Researcher: The target is a bacterial antibiotic biosynthesis monooxygenase, or possibly one domain of it: MPVLITAVVAGQTQEGYEQTMHALQPLLEQATGFIAHGAGMSPEGWRVFEIWETQAQASEFFAKHIHPNLPAGVTPKRTYLELHNLMVRPWPGSGHSLAGEATRTPPA

The starting minibinder has 76 residues: MSEREEEALEAVFAAIKYYLKNPKRLKRYLEYLDDEQGPAFKKFLEKNGVDYEDLAKMPPEEAQRVMRRLYRIYLR

A model of the two together, with the target as the first chain:
Amino acid sequence: MPVLITAVVAGQTQEGYEQTMHALQPLLEQATGFIAHGAGMSPEGWRVFEIWETQAQASEFFAKHIHPNLPAGVTPKRTYLELHNLMVRPWPGSGHSLAGEATRTPPA
Amino acid sequence: MSEREEEALEAVFAAIKYYLKNPKRLKRYLEYLDDEQGPAFKKFLEKNGVDYEDLAKMPPEEAQRVMRRLYRIYLR
Repeated sequence: MPVLITAVVAGQTQEGYEQTMHALQPLLEQATGFIAHGAGMSPEGWRVFEIWETQAQASEFFAKHIHPNLPAGVTPKRTYLELHNLMVRPWPGSGHSLAGEATRTPPA
Repeated sequence: MSEREEEALEAVFAAIKYYLKNPKRLKRYLEYLDDEQGPAFKKFLEKNGVDYEDLAKMPPEEAQRVMRRLYRIYLR
């Protein structure tokens, strides 16, 4: 069952996030079980969400690629929500490859 | 209830394998566990006779030996 992961990253800025994602994006695009990533600024700080097929796949990716490079004192507390259902529709501005899906296909 | 805890525990051990050779990073990772993974890990420790607070206070090399044993138990 898919899992939604959310976090608020204290002290993160748009520029800092973009630099981080420049390094991580190709790894995420090839990561087994990765479905989606989104981020933006909120009143509580920079927010990130991800959707993965399993919590274990997400934790493995984090342990392998993210945790070793965390600055001292940065400990974002991530929360997990099991998703009963997941529906995703590609949007024209998406930068990610969505294999096997044609953009602008009329609804059936 | 136990199904969700089992998934969280699986996630802990999926991550732990990358740290078993580095005692200091292993302890740092165990202190980092989130609101769902931490409780599941604590329950697993209790089932296997390990107190979480004792594990947190151990020197890194001792905690490493404990976690190597627990990982082998988990894989069974």

Where do they meet?

Modeller: The target offers a helical stretch from Gln55 to Pro68, a loop from Leu70 to Arg78, and a strand carrying Tyr80 and Glu82. The binder lays its first helix along the helical stretch, while its second helix and the following loop reach toward the target's loop and strand. All the structures and effects on binding we discuss are computed, not measured.

Researcher: Does R25S strengthen binding to the target?

Modeller: No, predicted binding gets weaker. Arg25, in the binder's second helix, packs against the target's Pro68 and hydrogen bonds to its backbone. Serine is probably too short to do this, though the variant's placement is too uncertain to tell. The starting sequence remains the working design.

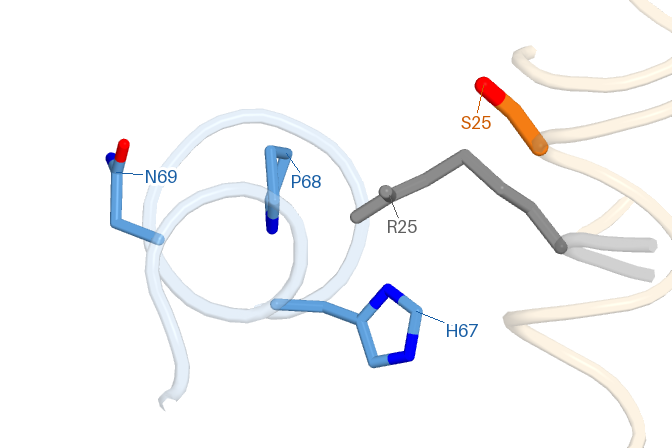
R25S near the target's His67 and Pro68, with the old side chain gray, the new one orange and target residues blue. Only one of the repeated predictions is pictured each time, with dashes for its possible hydrogen bonds; a bond that most other predictions lack is treated as absent in the text.

Researcher: What does R4M+Y32W do to binding?

Modeller: It weakens predicted binding greatly. The binder's Arg4, in the first helix, hydrogen bonds to the target's Tyr80 backbone. Its loop residue Tyr32 lies against the target's Phe62 and Thr75 and bonds to the Pro76 backbone. Methionine cannot donate a side-chain hydrogen bond and tryptophan is bulkier, but with no reliable pose, I cannot blame either alone.

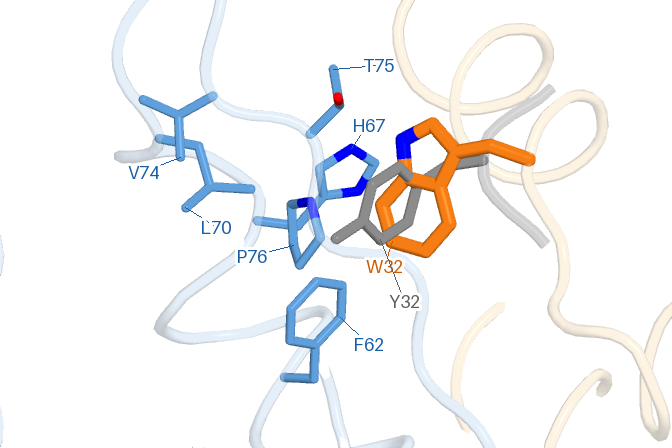
Y32W near the target's Phe62, Thr75 and Pro76.

Researcher: Can you tell me whether A15S+D35V damages the interface?

Modeller: No, binding is expected to hold. In the binder's first helix, Ser15 rests on the target's Ser59 as alanine does, and loop position 35 only grazes the target with either side chain. Some hydrogen bonds shift from the binder's Tyr19 to its Arg25. With no net gain, neither mutation is kept.

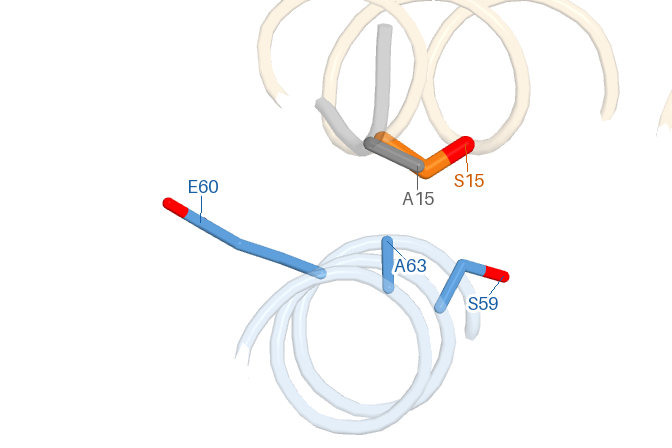
A15S beside the target's Ser59, Glu60 and Ala63.

Researcher: Is binding diminished in the D34M variant?

Modeller: No, it is predicted to be undiminished. The binder's loop residue Asp34 packs against the target's Arg78 and Tyr80 and hydrogen bonds to the latter, whereas methionine finds no lasting partner. Those contacts therefore seem dispensable here. The working design stays the same.

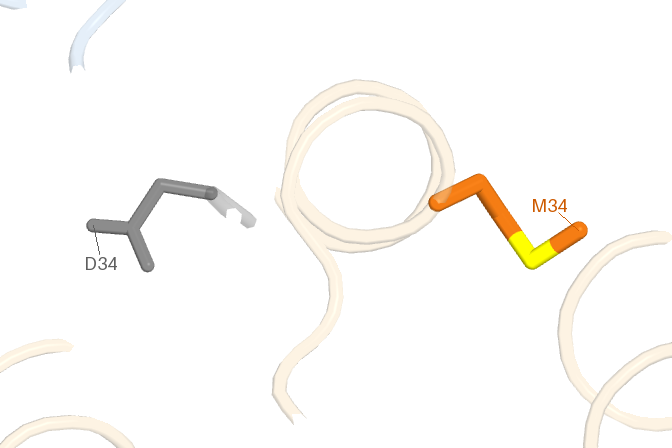
D34M, with the old binder laid onto the new pose and no target residue close enough to draw.

Researcher: Does R28D improve complementarity at the interface?

Modeller: Yes, modelled binding improves. Arg28, in the binder's second helix, only brushes the target's His67, Leu70 and Pro71, while the shorter aspartate settles against Thr75. The binder's Arg25 also gains hydrogen bonds to His67 and the Leu70 backbone, so removing a neighbouring arginine may help it engage. R28D enters the working design.

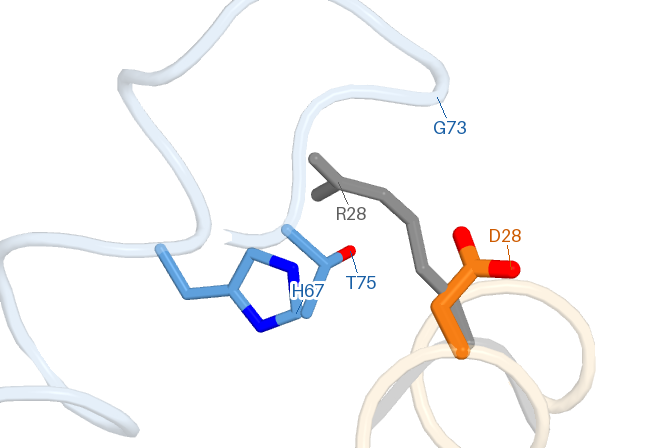
R28D near the target's His67, Gly73 and Thr75, with the old binder laid onto the new pose.

Researcher: Which binds more strongly, A15E or the working design?

Modeller: The working design, by prediction. Glu15 keeps the binder's contact with the target's Ser59, reaches Ala63 and forms a salt bridge with Arg78. However, the binder's Tyr19 loses its hydrogen bond to His67, and its Asp28 leaves Thr75. Since serine appears tolerated here, a large charged side chain may be disturbing a close fit.

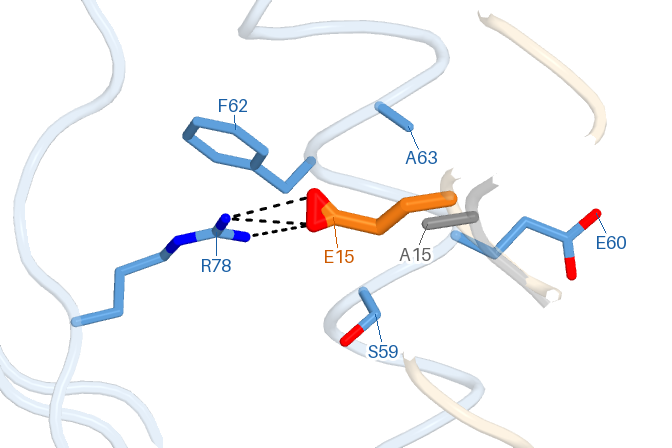
A15E among the target's Ser59, Ala63 and Arg78.

Researcher: Does Y18V strengthen binding?

Modeller: Yes, it strengthens predicted binding. Tyr18, in the binder's first helix, hydrogen bonds to the target's Glu60 and packs against Glu60, Ala63 and Lys64. Valine retains only the Ala63 and Lys64 contacts. A compact nonpolar group may sit more comfortably against the alanine methyl and the lysine's hydrocarbon stem. Y18V is carried forward.

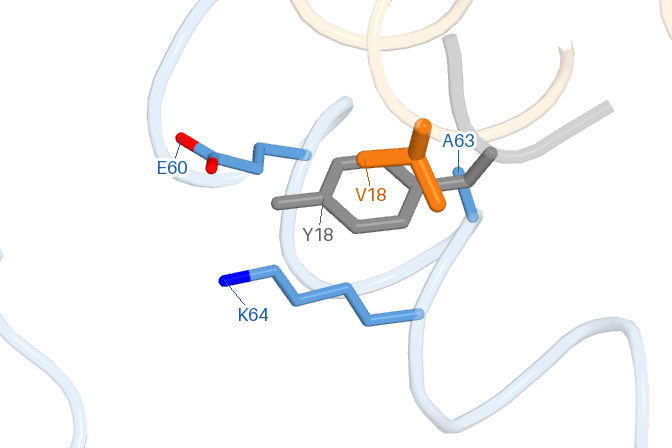
Y18V facing the target's Glu60, Ala63 and Lys64.

Researcher: What does E3R+M67L do to binding?

Modeller: It strengthens binding in the model. Near the binder's N-terminus, Glu3 has no stable partner, but Arg3 forms a salt bridge with the target's Glu82. Binder position 67, in the fifth helix, stays off the interface. The binder's Asp34 and Gln37 also gain hydrogen bonds to the target's Tyr80. Charge pairing is a plausible explanation, though the mutations are not separated. Both are kept.

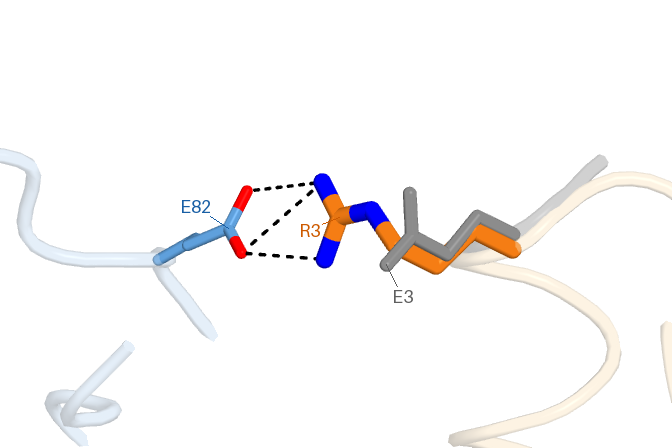
E3R near the target's Glu82.

Researcher: Would you say Y29H harms the interface?

Modeller: Yes, binding is expected to suffer. Tyr29, in the binder's second helix, only skims the target's His67 and Arg78, and histidine skims just His67. Those contacts explain little, but the binder's Arg25 comes away from Pro68 and its Asp34 loses the bond to Tyr80. Tyrosine may support its neighbours' positions, and it stays.

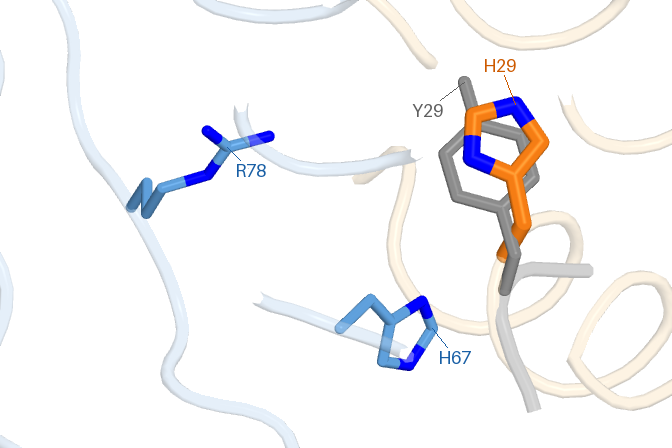
Y29H near the target's His67 and Arg78.

Researcher: Is binding diminished with R4E+P23V?

Modeller: Yes, predicted binding is diminished. The binder's Arg4 now lies at the fringe of the target's Tyr80 and Glu82, and glutamate there puts two negative charges close together. Position 23, in the second helix, makes no lasting contact either way. Repulsion is a reasonable suspect, although replacing proline could also alter the helix. The pair is dropped.

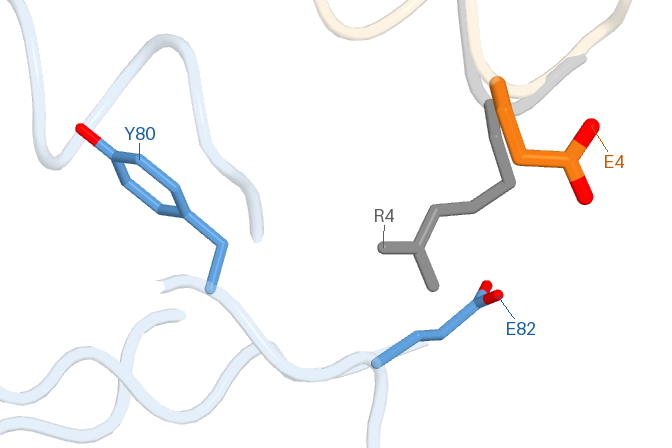
R4E near the target's Tyr80 and Glu82.

Researcher: Does D28N+Y29F give a better fit to the target?

Modeller: No, modelled binding worsens sharply. In the working design, the binder's Asp28 hydrogen bonds to the target's Gly73 backbone. Neither Asn28 nor Phe29 holds a contact, and the binder's Arg25 loses its backbone bonds to Pro68 and Leu70. Removing a charge and a hydroxyl together seems to unsettle this helix's grip, so both stay as they are.

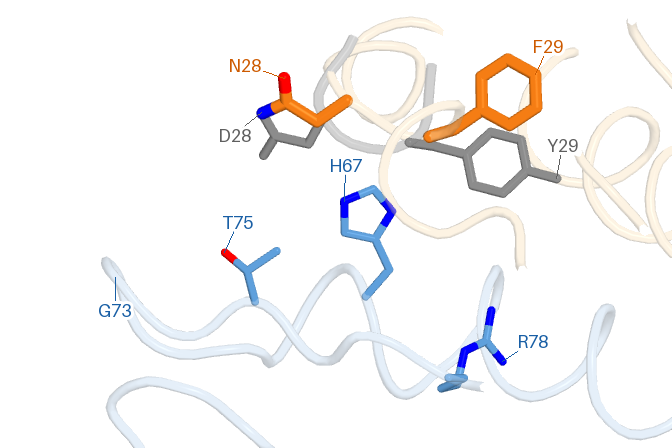
D28N+Y29F near the target's His67, Gly73, Thr75 and Arg78.

Researcher: How does Y29H+Y32F rank against the working design?

Modeller: The working design is predicted to bind more strongly. The binder's Phe32 touches the target's His67 and Leu70 as well as Thr75, which tyrosine already contacts, while His29 remains marginal. Y29H is unfavorable by itself, so I cannot fault phenylalanine, but its broader packing does not rescue the variant.

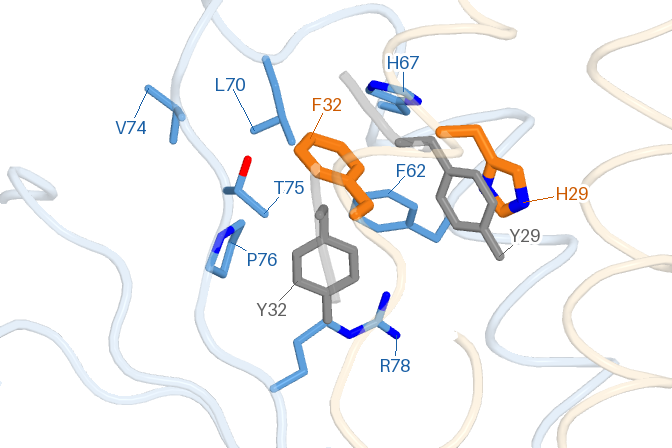
Y29H+Y32F near the target's His67, Leu70 and Thr75.

Researcher: Does A15M+R25K strengthen binding?

Modeller: No, predicted binding gets much weaker. The binder's Met15 adds a contact with the target's Ala63. Meanwhile, Arg25's hydrogen bonds to the backbone of His67, Pro68 and Leu70 give way to a lysine with no stable contact. Charge alone may not replace arginine's broad, multi-donor tip, though methionine's bulk could also contribute. Neither is kept.

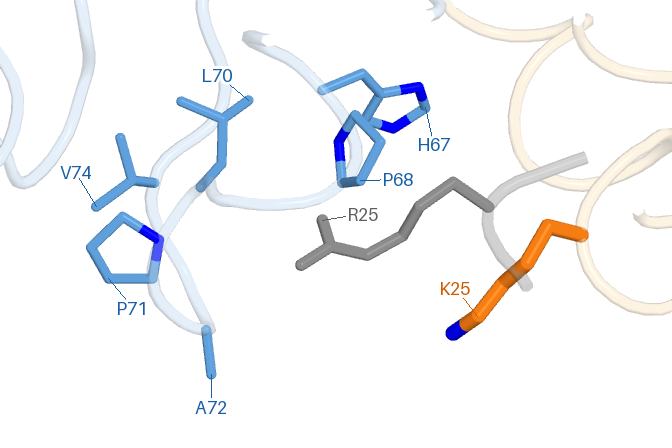
R25K near the target's His67, Pro68 and Leu70.

Researcher: What does A8G do to binding?

Modeller: Nothing notable; computed binding holds steady. Alanine and glycine at this spot in the binder's first helix both make only glancing contact with the target's Gln55, so the methyl seems to add little. Ala8 stays.

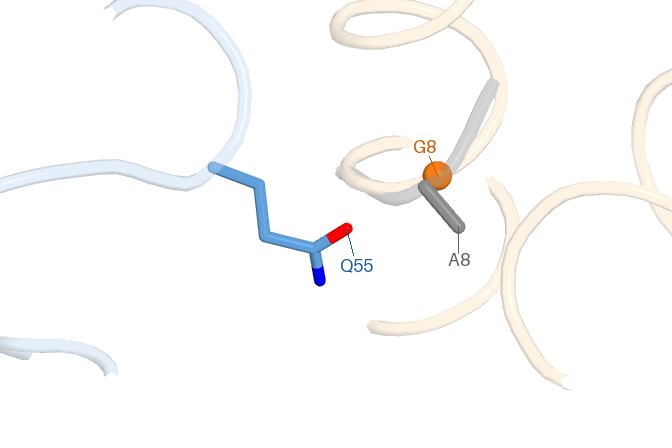
A8G near the target's Gln55.

Researcher: Can you tell whether K17R+D34E damages the interface?

Modeller: Yes, the prediction is that binding suffers. In the binder's first helix, Arg17 loses lysine's faint contact with the target's Glu60. Glu34 loses aspartate's contacts with Arg78 and Tyr80, and the binder's Gln37, in the third helix, stops bonding to Ser59 and Tyr80. D34M sheds similar contacts at position 34 without penalty, so the cause may be the wider disturbance or Arg17. The pair is dropped.

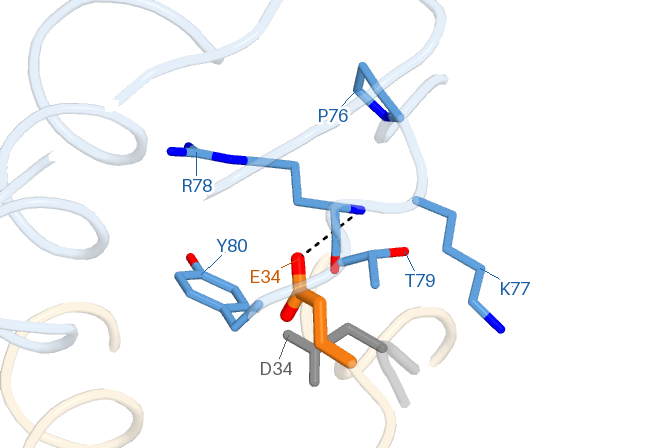
D34E near the target's Arg78 and Tyr80.

Researcher: Is binding diminished in the A15V+R25Y variant?

Modeller: Yes, and the predicted loss is large. The binder's Val15 reaches the target's Ala63 as well as Ser59. Tyr25 still rests on Pro68 but makes none of arginine's backbone bonds, and the binder's Tyr19 comes off His67. Lost bonding and crowding at position 15 could both matter. The working design is unchanged.

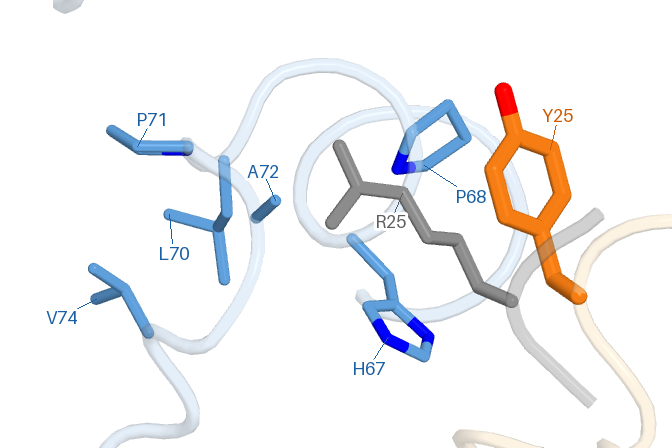
R25Y near the target's His67, Pro68 and Leu70.

Researcher: Does D34P+A56K improve complementarity?

Modeller: Yes, predicted binding improves. The binder's Pro34 keeps the packing against the target's Arg78 and Tyr80 without aspartate's hydrogen bond. On either side, the binder's Leu33 and Asp35 gain backbone hydrogen bonds to the target's Lys77 and Arg78, respectively. Proline may hold the loop in a suitable shape. The binder's Lys56, in the fourth helix, has no stable contact, but an indirect contribution remains possible. Both join the working design.

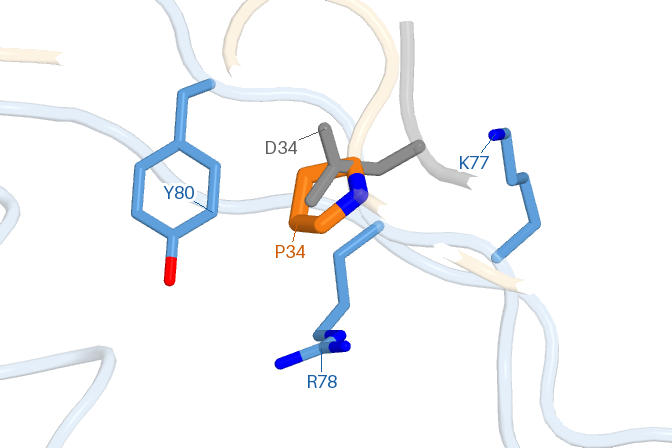
D34P beside the target's Lys77, Arg78 and Tyr80.

Researcher: Which binds more strongly, R25Q+E36L or the working design?

Modeller: The working design, in the model. The binder's Gln25 packs against the target's His67 and Pro68 but lacks the backbone bonds arginine now makes to His67, Leu70 and Pro71. Leu36 loses glutamate's contact with Tyr80, and the binder's loop loses both the Leu33 bond and the Asp35 salt bridge to Lys77. Either mutation could be responsible.

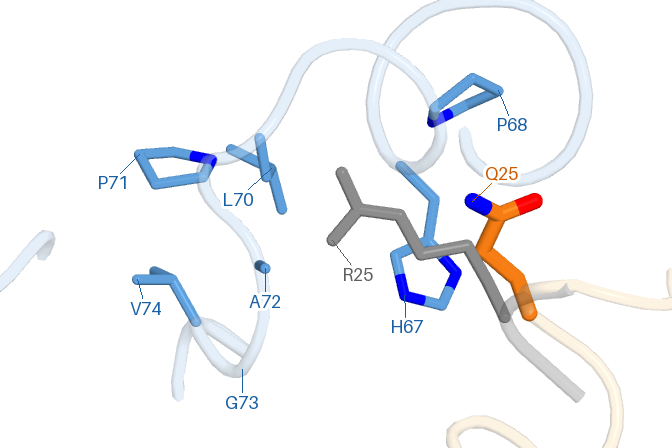
R25Q near the target's His67, Leu70 and Pro71.

Researcher: Which design is best overall?

Modeller: The one carrying E3R+Y18V+R28D+D34P+A56K+M67L. It has a confidently modelled interface and is predicted to bind far better than the start: MSRREEEALEAVFAAIKVYLKNPKRLKDYLEYLPDEQGPAFKKFLEKNGVDYEDLKKMPPEEAQRVLRRLYRIYLR

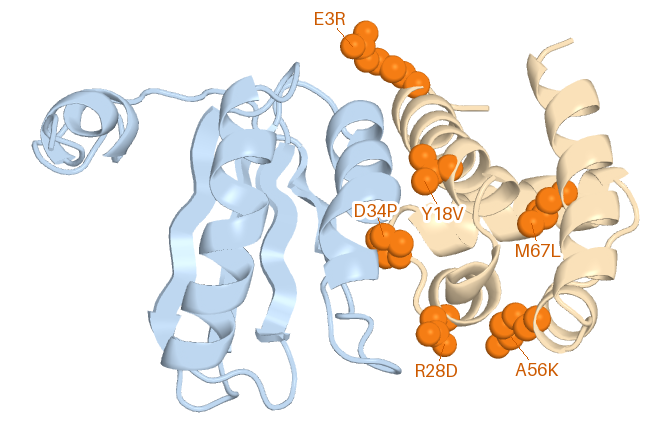
The final complex, with the target pale blue, the binder pale orange and side chains that differ from the start as orange spheres.

Researcher: What does this target want from a binder?

Modeller: Against the target's helical stretch, the predictions favor compact side chains: alanine or serine at binder position 15 and valine at 18, alongside Tyr19 bonding to the target's His67. They favor arginine at 25, donating hydrogen bonds to the target backbone from His67 to Pro71, with aspartate at 28 and tyrosines at 29 and 32.

Along the target's Lys77 to Tyr80, the favored binder loop has Pro34, backbone bonds on either side, an acidic Asp35 facing Lys77, and Glu36 and Gln37 against Tyr80. Positive charge at binder positions 3 and 4 seems to suit the target's Glu82, although the evidence comes from paired mutations and the Arg3 salt bridge does not persist in the final model.

The predictions argue against replacing the binder's Arg25 or Tyr29, putting glutamate and perhaps other large residues at 15, or adding negative charge near the target's Glu82. An extra contact is a poor trade when it loosens the neighbouring ones.